The binder covers a mostly helical surface of an RNA polymerase sigma factor from Bacteroidota, where aromatic and aliphatic side chains lie among several aspartates. It is a 63-residue minibinder that meets this surface with its first and third helices. Every structure and binding outcome here comes from prediction, and none has been measured.

Target sequence (possibly one domain of the protein): MKRDHQRTDVENITDEMLVSRIVEVNDTYWFGILYDRYARIVYYKCLSFTKSVEEAQDLTHDIFVLLFAKLRTFKGQSRFSTWLYSFVYNFCVNHMQRNLNKYRQVFVPTEDFADETAEIEDEVILELKEDTLKKAMEEIDPADKMILLMKYQDDFSIKDISTTLQIGQSAAKMRLKRAKHRIMELYNKIN

Starting binder: MEDAMEYVFRFLDMLISYVKRYGNEGEASFILKKIKKIIKSTKDPEELFEKFPEILQEFLKKQ

The predicted pose of the binder on its target:
Amino acid sequence: MKRDHQRTDVENITDEMLVSRIVEVNDTYWFGILYDRYARIVYYKCLSFTKSVEEAQDLTHDIFVLLFAKLRTFKGQSRFSTWLYSFVYNFCVNHMQRNLNKYRQVFVPTEDFADETAEIEDEVILELKEDTLKKAMEEIDPADKMILLMKYQDDFSIKDISTTLQIGQSAAKMRLKRAKHRIMELYNKIN
Amino acid sequence: MEDAMEYVFRFLDMLISYVKRYGNEGEASFILKKIKKIIKSTKDPEELFEKFPEILQEFLKKQ
């Protein structure tokens, strides 16, 4: 029998070993274990974009369905959690952008103008008042929200951000710089 | 065994919801008919672990 359903062994498997098993066996048992590990985390990431409990639940499940088909593309060049969160963020942003296009076009014109602005130190962002920052994050464009969450919630490197966005590292640095200025602008407007 | 079958049924629920949300009516109807046929014809419940994922992969290839 290919399947080993012993509970004790399952609890000790690393994410990377679990994913390798899922890809090899292509079944729902090992995938169910991965779901149990990450479903709550994925849900709260979705909720940060959707603001709707029902929509976040639907997105979470949509993500896991697509994840099952995409796990074989994980090559182990990063921790599995980094790869997974990149996958989740891309899905959420695509979802939000389709909804925004349904009602109106949203352009982010500041991308071309931010290269002359001063750098904002990480400590400035990390020391902001939590309640006000939450409100500013709810109003910021999904693409900027994604970059800020990757950097400050999940500790992505510039290389990780570059890979996630499929852009060069210099471009990733510029987008992070612009996102920091945008969140500060929104924060100061609310504060 | 109960926990393992729970994973199968949870995956099935997610698959059906996904197909209804992202498939057109013809695709959704075809996939649902295929799921029903597999459930009726499968004697060993452990075979279901593999069959529903195969349906998902076929659906996604069409996208």

Mutations are always in the binder, and each trial is compared with the reference, meaning the best design so far.

## Trial 1: F11Y

If the binder takes F11Y, predicted binding stays flat. F11 rests against target F31 and F68. Tyrosine keeps both contacts and adds one with target V65, including a hydrogen bond to its backbone. The shared ring seems to be what counts, and F11 stays.

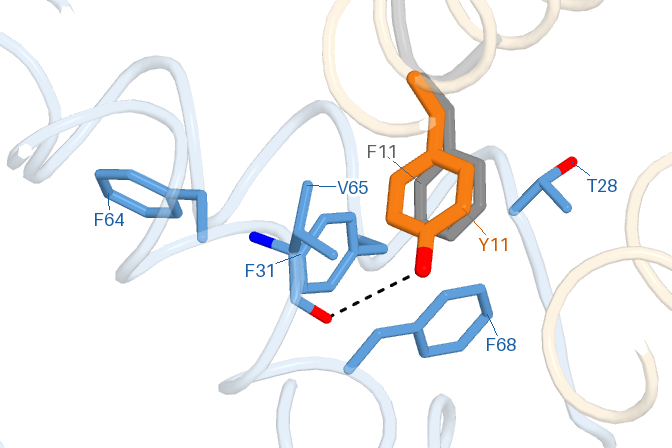
F11Y beside target T28, F31, F64, V65 and F68, with the old side chain gray, the new one orange and target residues blue. These views use one predicted model apiece and draw its polar contacts as dashes; the text counts only contacts that most of the models share.

## Trial 2: E46K+P53Y

Going by the model, E46K+P53Y likely enhances binding a great deal. In helix 3, P53 touches target F68, whereas Y53 reaches both F68 and R72. Tyrosine offers a broader face, and replacing proline may steady the helix. Position 46 goes from grazing target R3 to grazing V25, N26 and T28, with a charge that may better suit nearby target D27. The two effects can't be separated, and both mutations enter the reference.

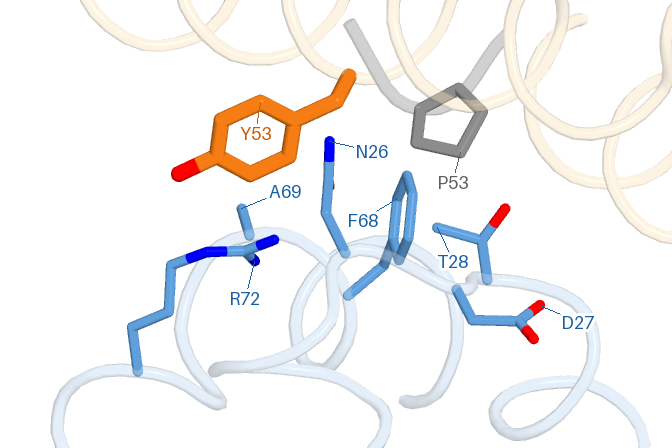
P53Y with target N26, D27, T28, F68, A69 and R72.

## Trial 3: L56D

L56D is likely a major setback for predicted binding. L56 nestles against target V65, F68 and A69, while the aspartate variant cannot be placed reliably on the target. Burying a carboxylate in this nonpolar patch would strip away its water without offering it a partner, which probably explains the loss. L56 stays.

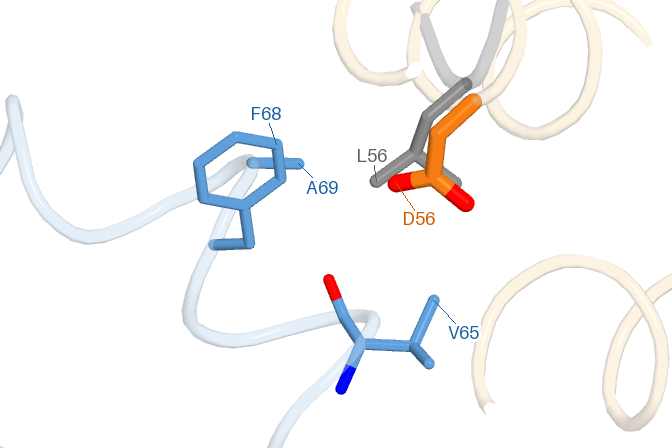
L56D, overlaid on the earlier design's pose, with target V65, F68 and A69.

## Trial 4: D3K

With D3K, the binder is predicted to grip the target better. Binder D3 sits close to target D4, putting two negative charges together. Lysine removes that pairing and lays its long side chain against target Y29. Either change could help, even though binder E50 loses its contact with target N26. K3 joins the reference.

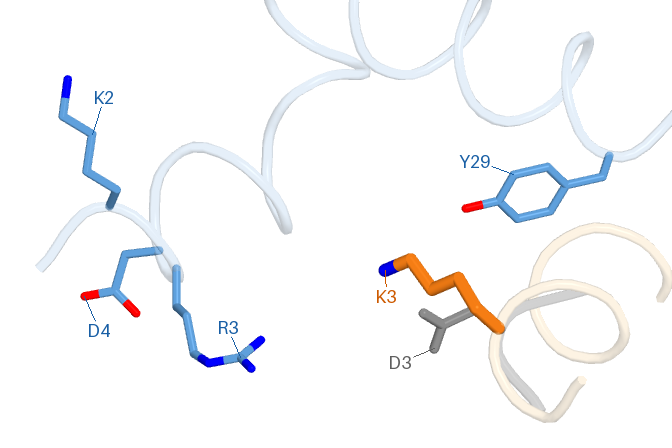
D3K with target K2, R3, D4 and Y29.

## Trial 5: A4G+L15A

For A4G+L15A, the prediction is that binding worsens sharply. Position 4 shifts from brushing target Y29 to brushing T28, and position 15 only skims target V65 before and after. Elsewhere, binder V8 gains target T28, while binder M14 and L56 lose target F64 and A69, respectively. These modest shifts don't readily explain the drop. L15 may support the binder's own fold, or glycine may loosen helix 1. Neither mutation is kept.

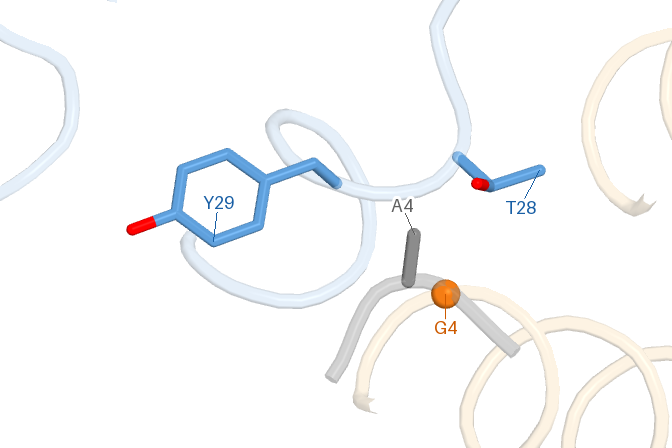
A4G with target T28 and Y29.

## Trial 6: Y7F

With Y7F in place, the binder is predicted to fall far short of the reference. Y7 lies along target Y29, G32, I33 and D36 and hydrogen-bonds to D36. Lacking the hydroxyl, the ring shifts toward target T28, F31, Y35 and F68. Binder R10 also loses its hydrogen bond to the target G32 backbone, and binder F11 loses target F31. In this design, the hydroxyl appears to hold the ring where it suits its neighbors. Y7 stays.

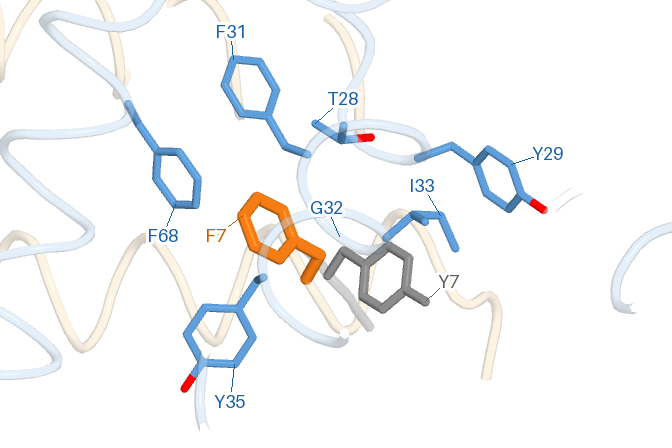
Y7F with target T28, Y29, F31, G32, I33, Y35 and F68.

## Trial 7: A4G

If A4G is applied alone, binding is expected to stay level. Position 4 again trades a faint contact with target Y29 for one with T28. Binder Y53 gains a hydrogen bond to target R72, and binder M14 loses target F64. The drop in trial 5 therefore points to L15A, alone or combined with glycine. The reference is unchanged.

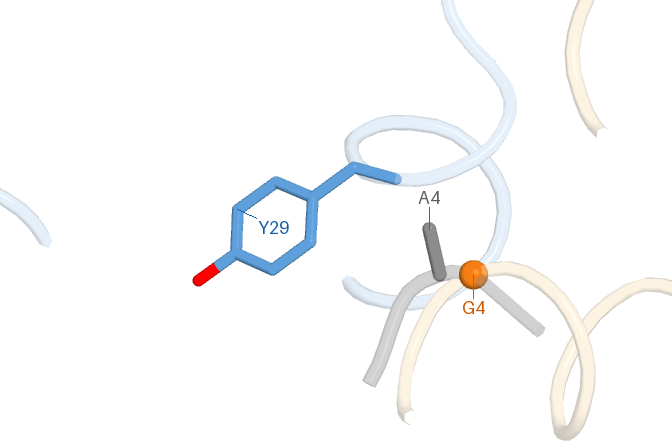
A4G beside target Y29.

## Trial 8: A4G+V8A+Y18F

The model suggests that A4G+V8A+Y18F enhances binding. G4 now forms a backbone hydrogen bond to target T28, and A8 touches T28 where V8 had no consistent contact. Binder Y7 reaches T28 too, so the smaller side chains may let helix 1 settle closer. F18 keeps the contacts Y18 made with target D62, V65 and L66. Since A4G alone was neutral, the gain seems to need at least one of the other two mutations. All three are carried forward.

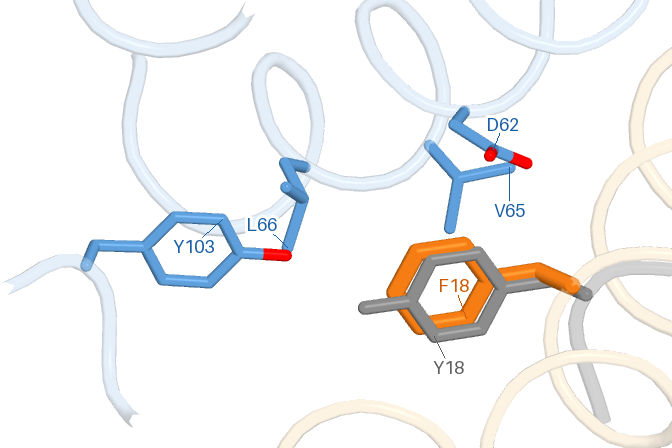
Y18F with target D62, V65, L66 and Y103.

## Trial 9: R10H+M14Q

R10H+M14Q is likely a large step backward in predicted binding. R10 forms a salt bridge with target D36, hydrogen-bonds to the G32 backbone and leans on Y35. The shorter, mostly uncharged histidine holds none of these. M14 spans target Y35, H61 and F64, but glutamine keeps only H61, perhaps because its polar tip suits those rings less well than methionine does. Either loss could be responsible, and both mutations are dropped.

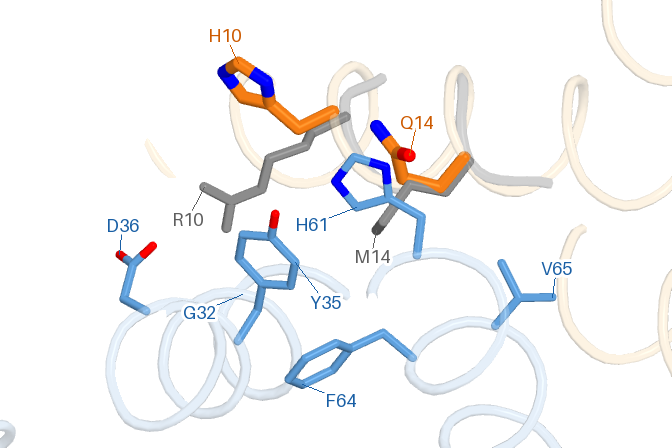
R10H+M14Q with target G32, Y35, D36, H61, F64 and V65.

## Trial 10: G4A+F49M

With G4A+F49M, the modelled grip is about the same. A4 gives up the backbone hydrogen bond to target T28 and only grazes Y29. M49 retains the contacts of F49 with target T28 and F68 but misses F31. A flexible nonpolar chain apparently covers enough of this patch. The reference keeps G4 and F49.

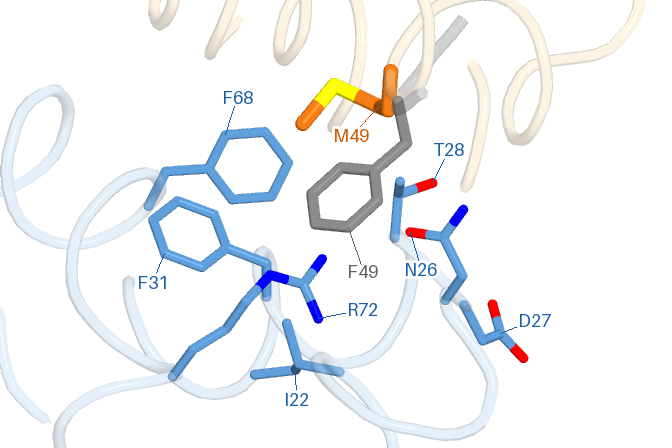
F49M with target I22, N26, D27, T28, F31, F68 and R72.

## Trial 11: Y7F+F49Y

For Y7F+F49Y, predicted binding holds. F7 again loses the hydrogen bond to target D36 and moves toward F31 and Y35. Y49 gives up target F31, keeps T28 and F68, and extends to I22, N26 and D27, while binder F52 gains target T28 and F68. This wider helix 3 footprint may offset the loss, though the mutations from trial 8 could also cushion it. The cost of removing the Y7 hydroxyl evidently depends on context. Neither mutation is adopted.

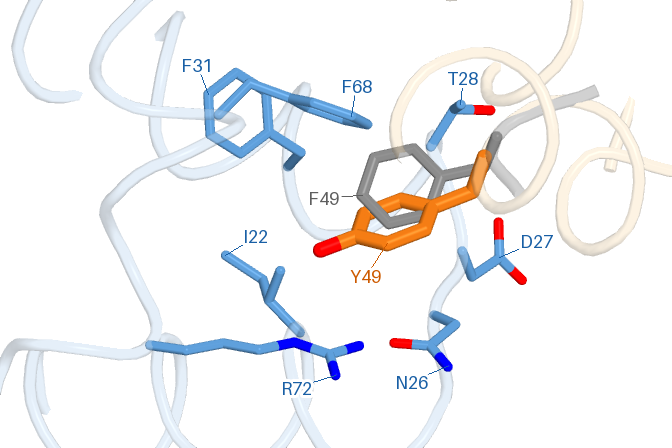
F49Y with target I22, N26, D27, T28, F31, F68 and R72.

## Trial 12: F49M

With only F49M in place, the binder is predicted to match the reference. Methionine again keeps target T28 and F68 and loses F31. Binder G4 and Y7 also lose their links to target T28, so neither those nor a ring at position 49 looks essential. F49 stays.

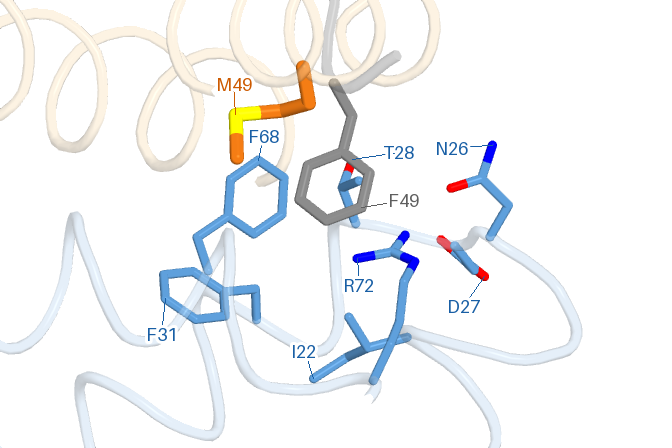
F49M alone, with target I22, N26, D27, T28, F31, F68 and R72.

## Trial 13: R10Q+E50V

If R10Q+E50V is introduced, predicted binding stays flat. Q10 still rests on target Y35 but lacks arginine's salt bridge to D36 and hydrogen bond to G32. V50 makes firmer contact with target N26 than E50 did. Unless valine is compensating, the salt bridge is dispensable, which shifts suspicion in trial 9 toward M14Q or the lost contacts with target Y35. The reference stands.

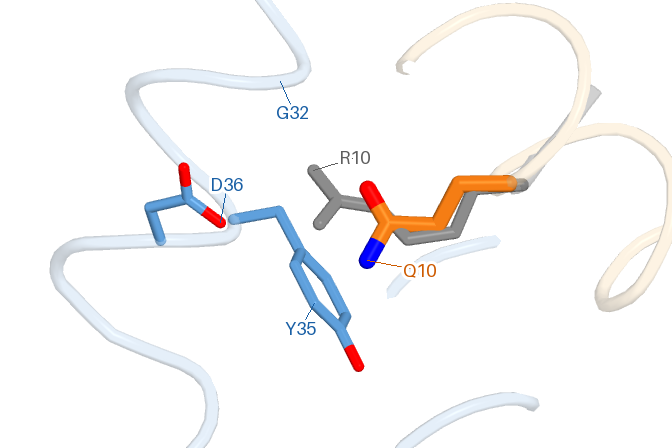
R10Q with target G32, Y35 and D36.

## Trial 14: P45R+L56I

According to the model, P45R+L56I likely has little effect on binding. P45 only brushes target T28, whereas R45 forms a salt bridge with D27, perhaps too exposed to add much. I56 keeps target V65 and swaps A69 for F68. Set against L56D, this suggests that nonpolar character matters more here than exact shape. Neither mutation is kept.

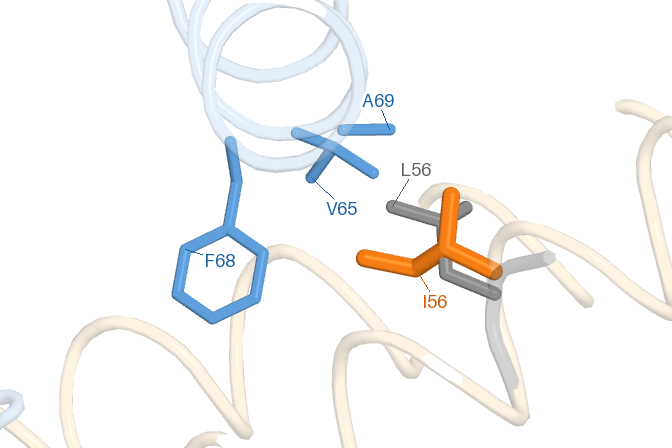
L56I with target V65, F68 and A69.

## Trial 15: G4W+F18N

G4W+F18N is likely a severe setback, with predicted binding far weaker. In the reference, G4 sits tight against target T28 and F18 covers target D62, V65 and L66. The variant has no reliable bound arrangement to inspect. Tryptophan may not fit where glycine and alanine do, and asparagine may be too small and polar to replace a ring. The blame can't be divided, and both are dropped.

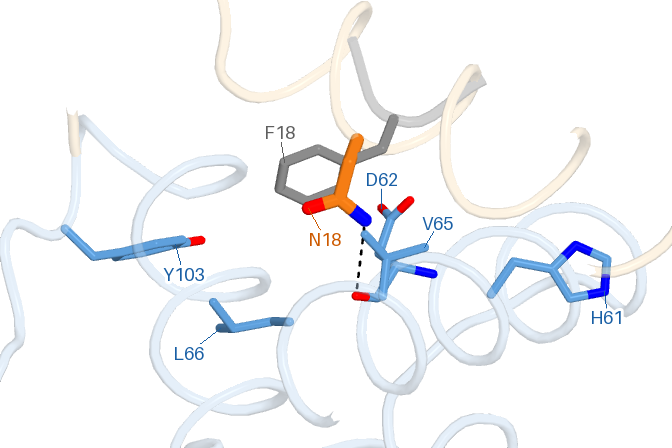
F18N with target H61, D62, V65, L66 and Y103.

## What the target wants from a binder

The best design overall comes from trial 8 and carries D3K+A4G+V8A+Y18F+E46K+P53Y. Its interface is confidently modelled, and it is predicted to bind far better than the starting design.

Final binder: MEKGMEYAFRFLDMLISFVKRYGNEGEASFILKKIKKIIKSTKDPKELFEKFYEILQEFLKKQ

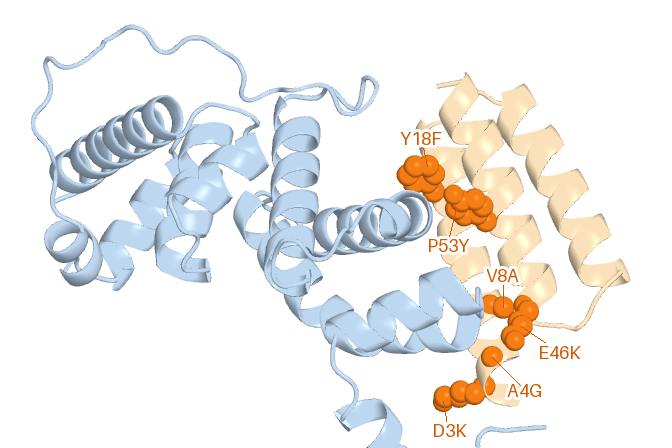
The final complex, with the target pale blue, the binder pale orange and side chains that differ from the start as orange spheres.

The predictions favor nonpolar coverage of target F31, V65, L66, F68 and A69. On the binder, that means phenylalanine or tyrosine at 11 and 18, a large hydrophobic residue at 49, and leucine or isoleucine at 56. M14, against target Y35, H61 and F64, is worth keeping, as is L15 despite its slight contact. Y53, reaching target F68 and R72, is favored together with K46 beside target D27.

Near target T28 and Y29, the predictions favor lysine at 3 and small residues at 4 and 8. Tyrosine is the safer choice at 7, where it hydrogen-bonds to target D36. Binder R21 and Y22 meet the acidic patch at target D58 and D62, though neither was varied. Extra polar contacts at 11 and 45 bring no evident gain.

The clearest things to avoid are acidic residues at 56 or 3. Y7F without other changes also fares badly. Shrinking L15, making 14 or 18 small or polar, and putting histidine at 10 or bulk at 4 all look risky, although each was tried only alongside another mutation.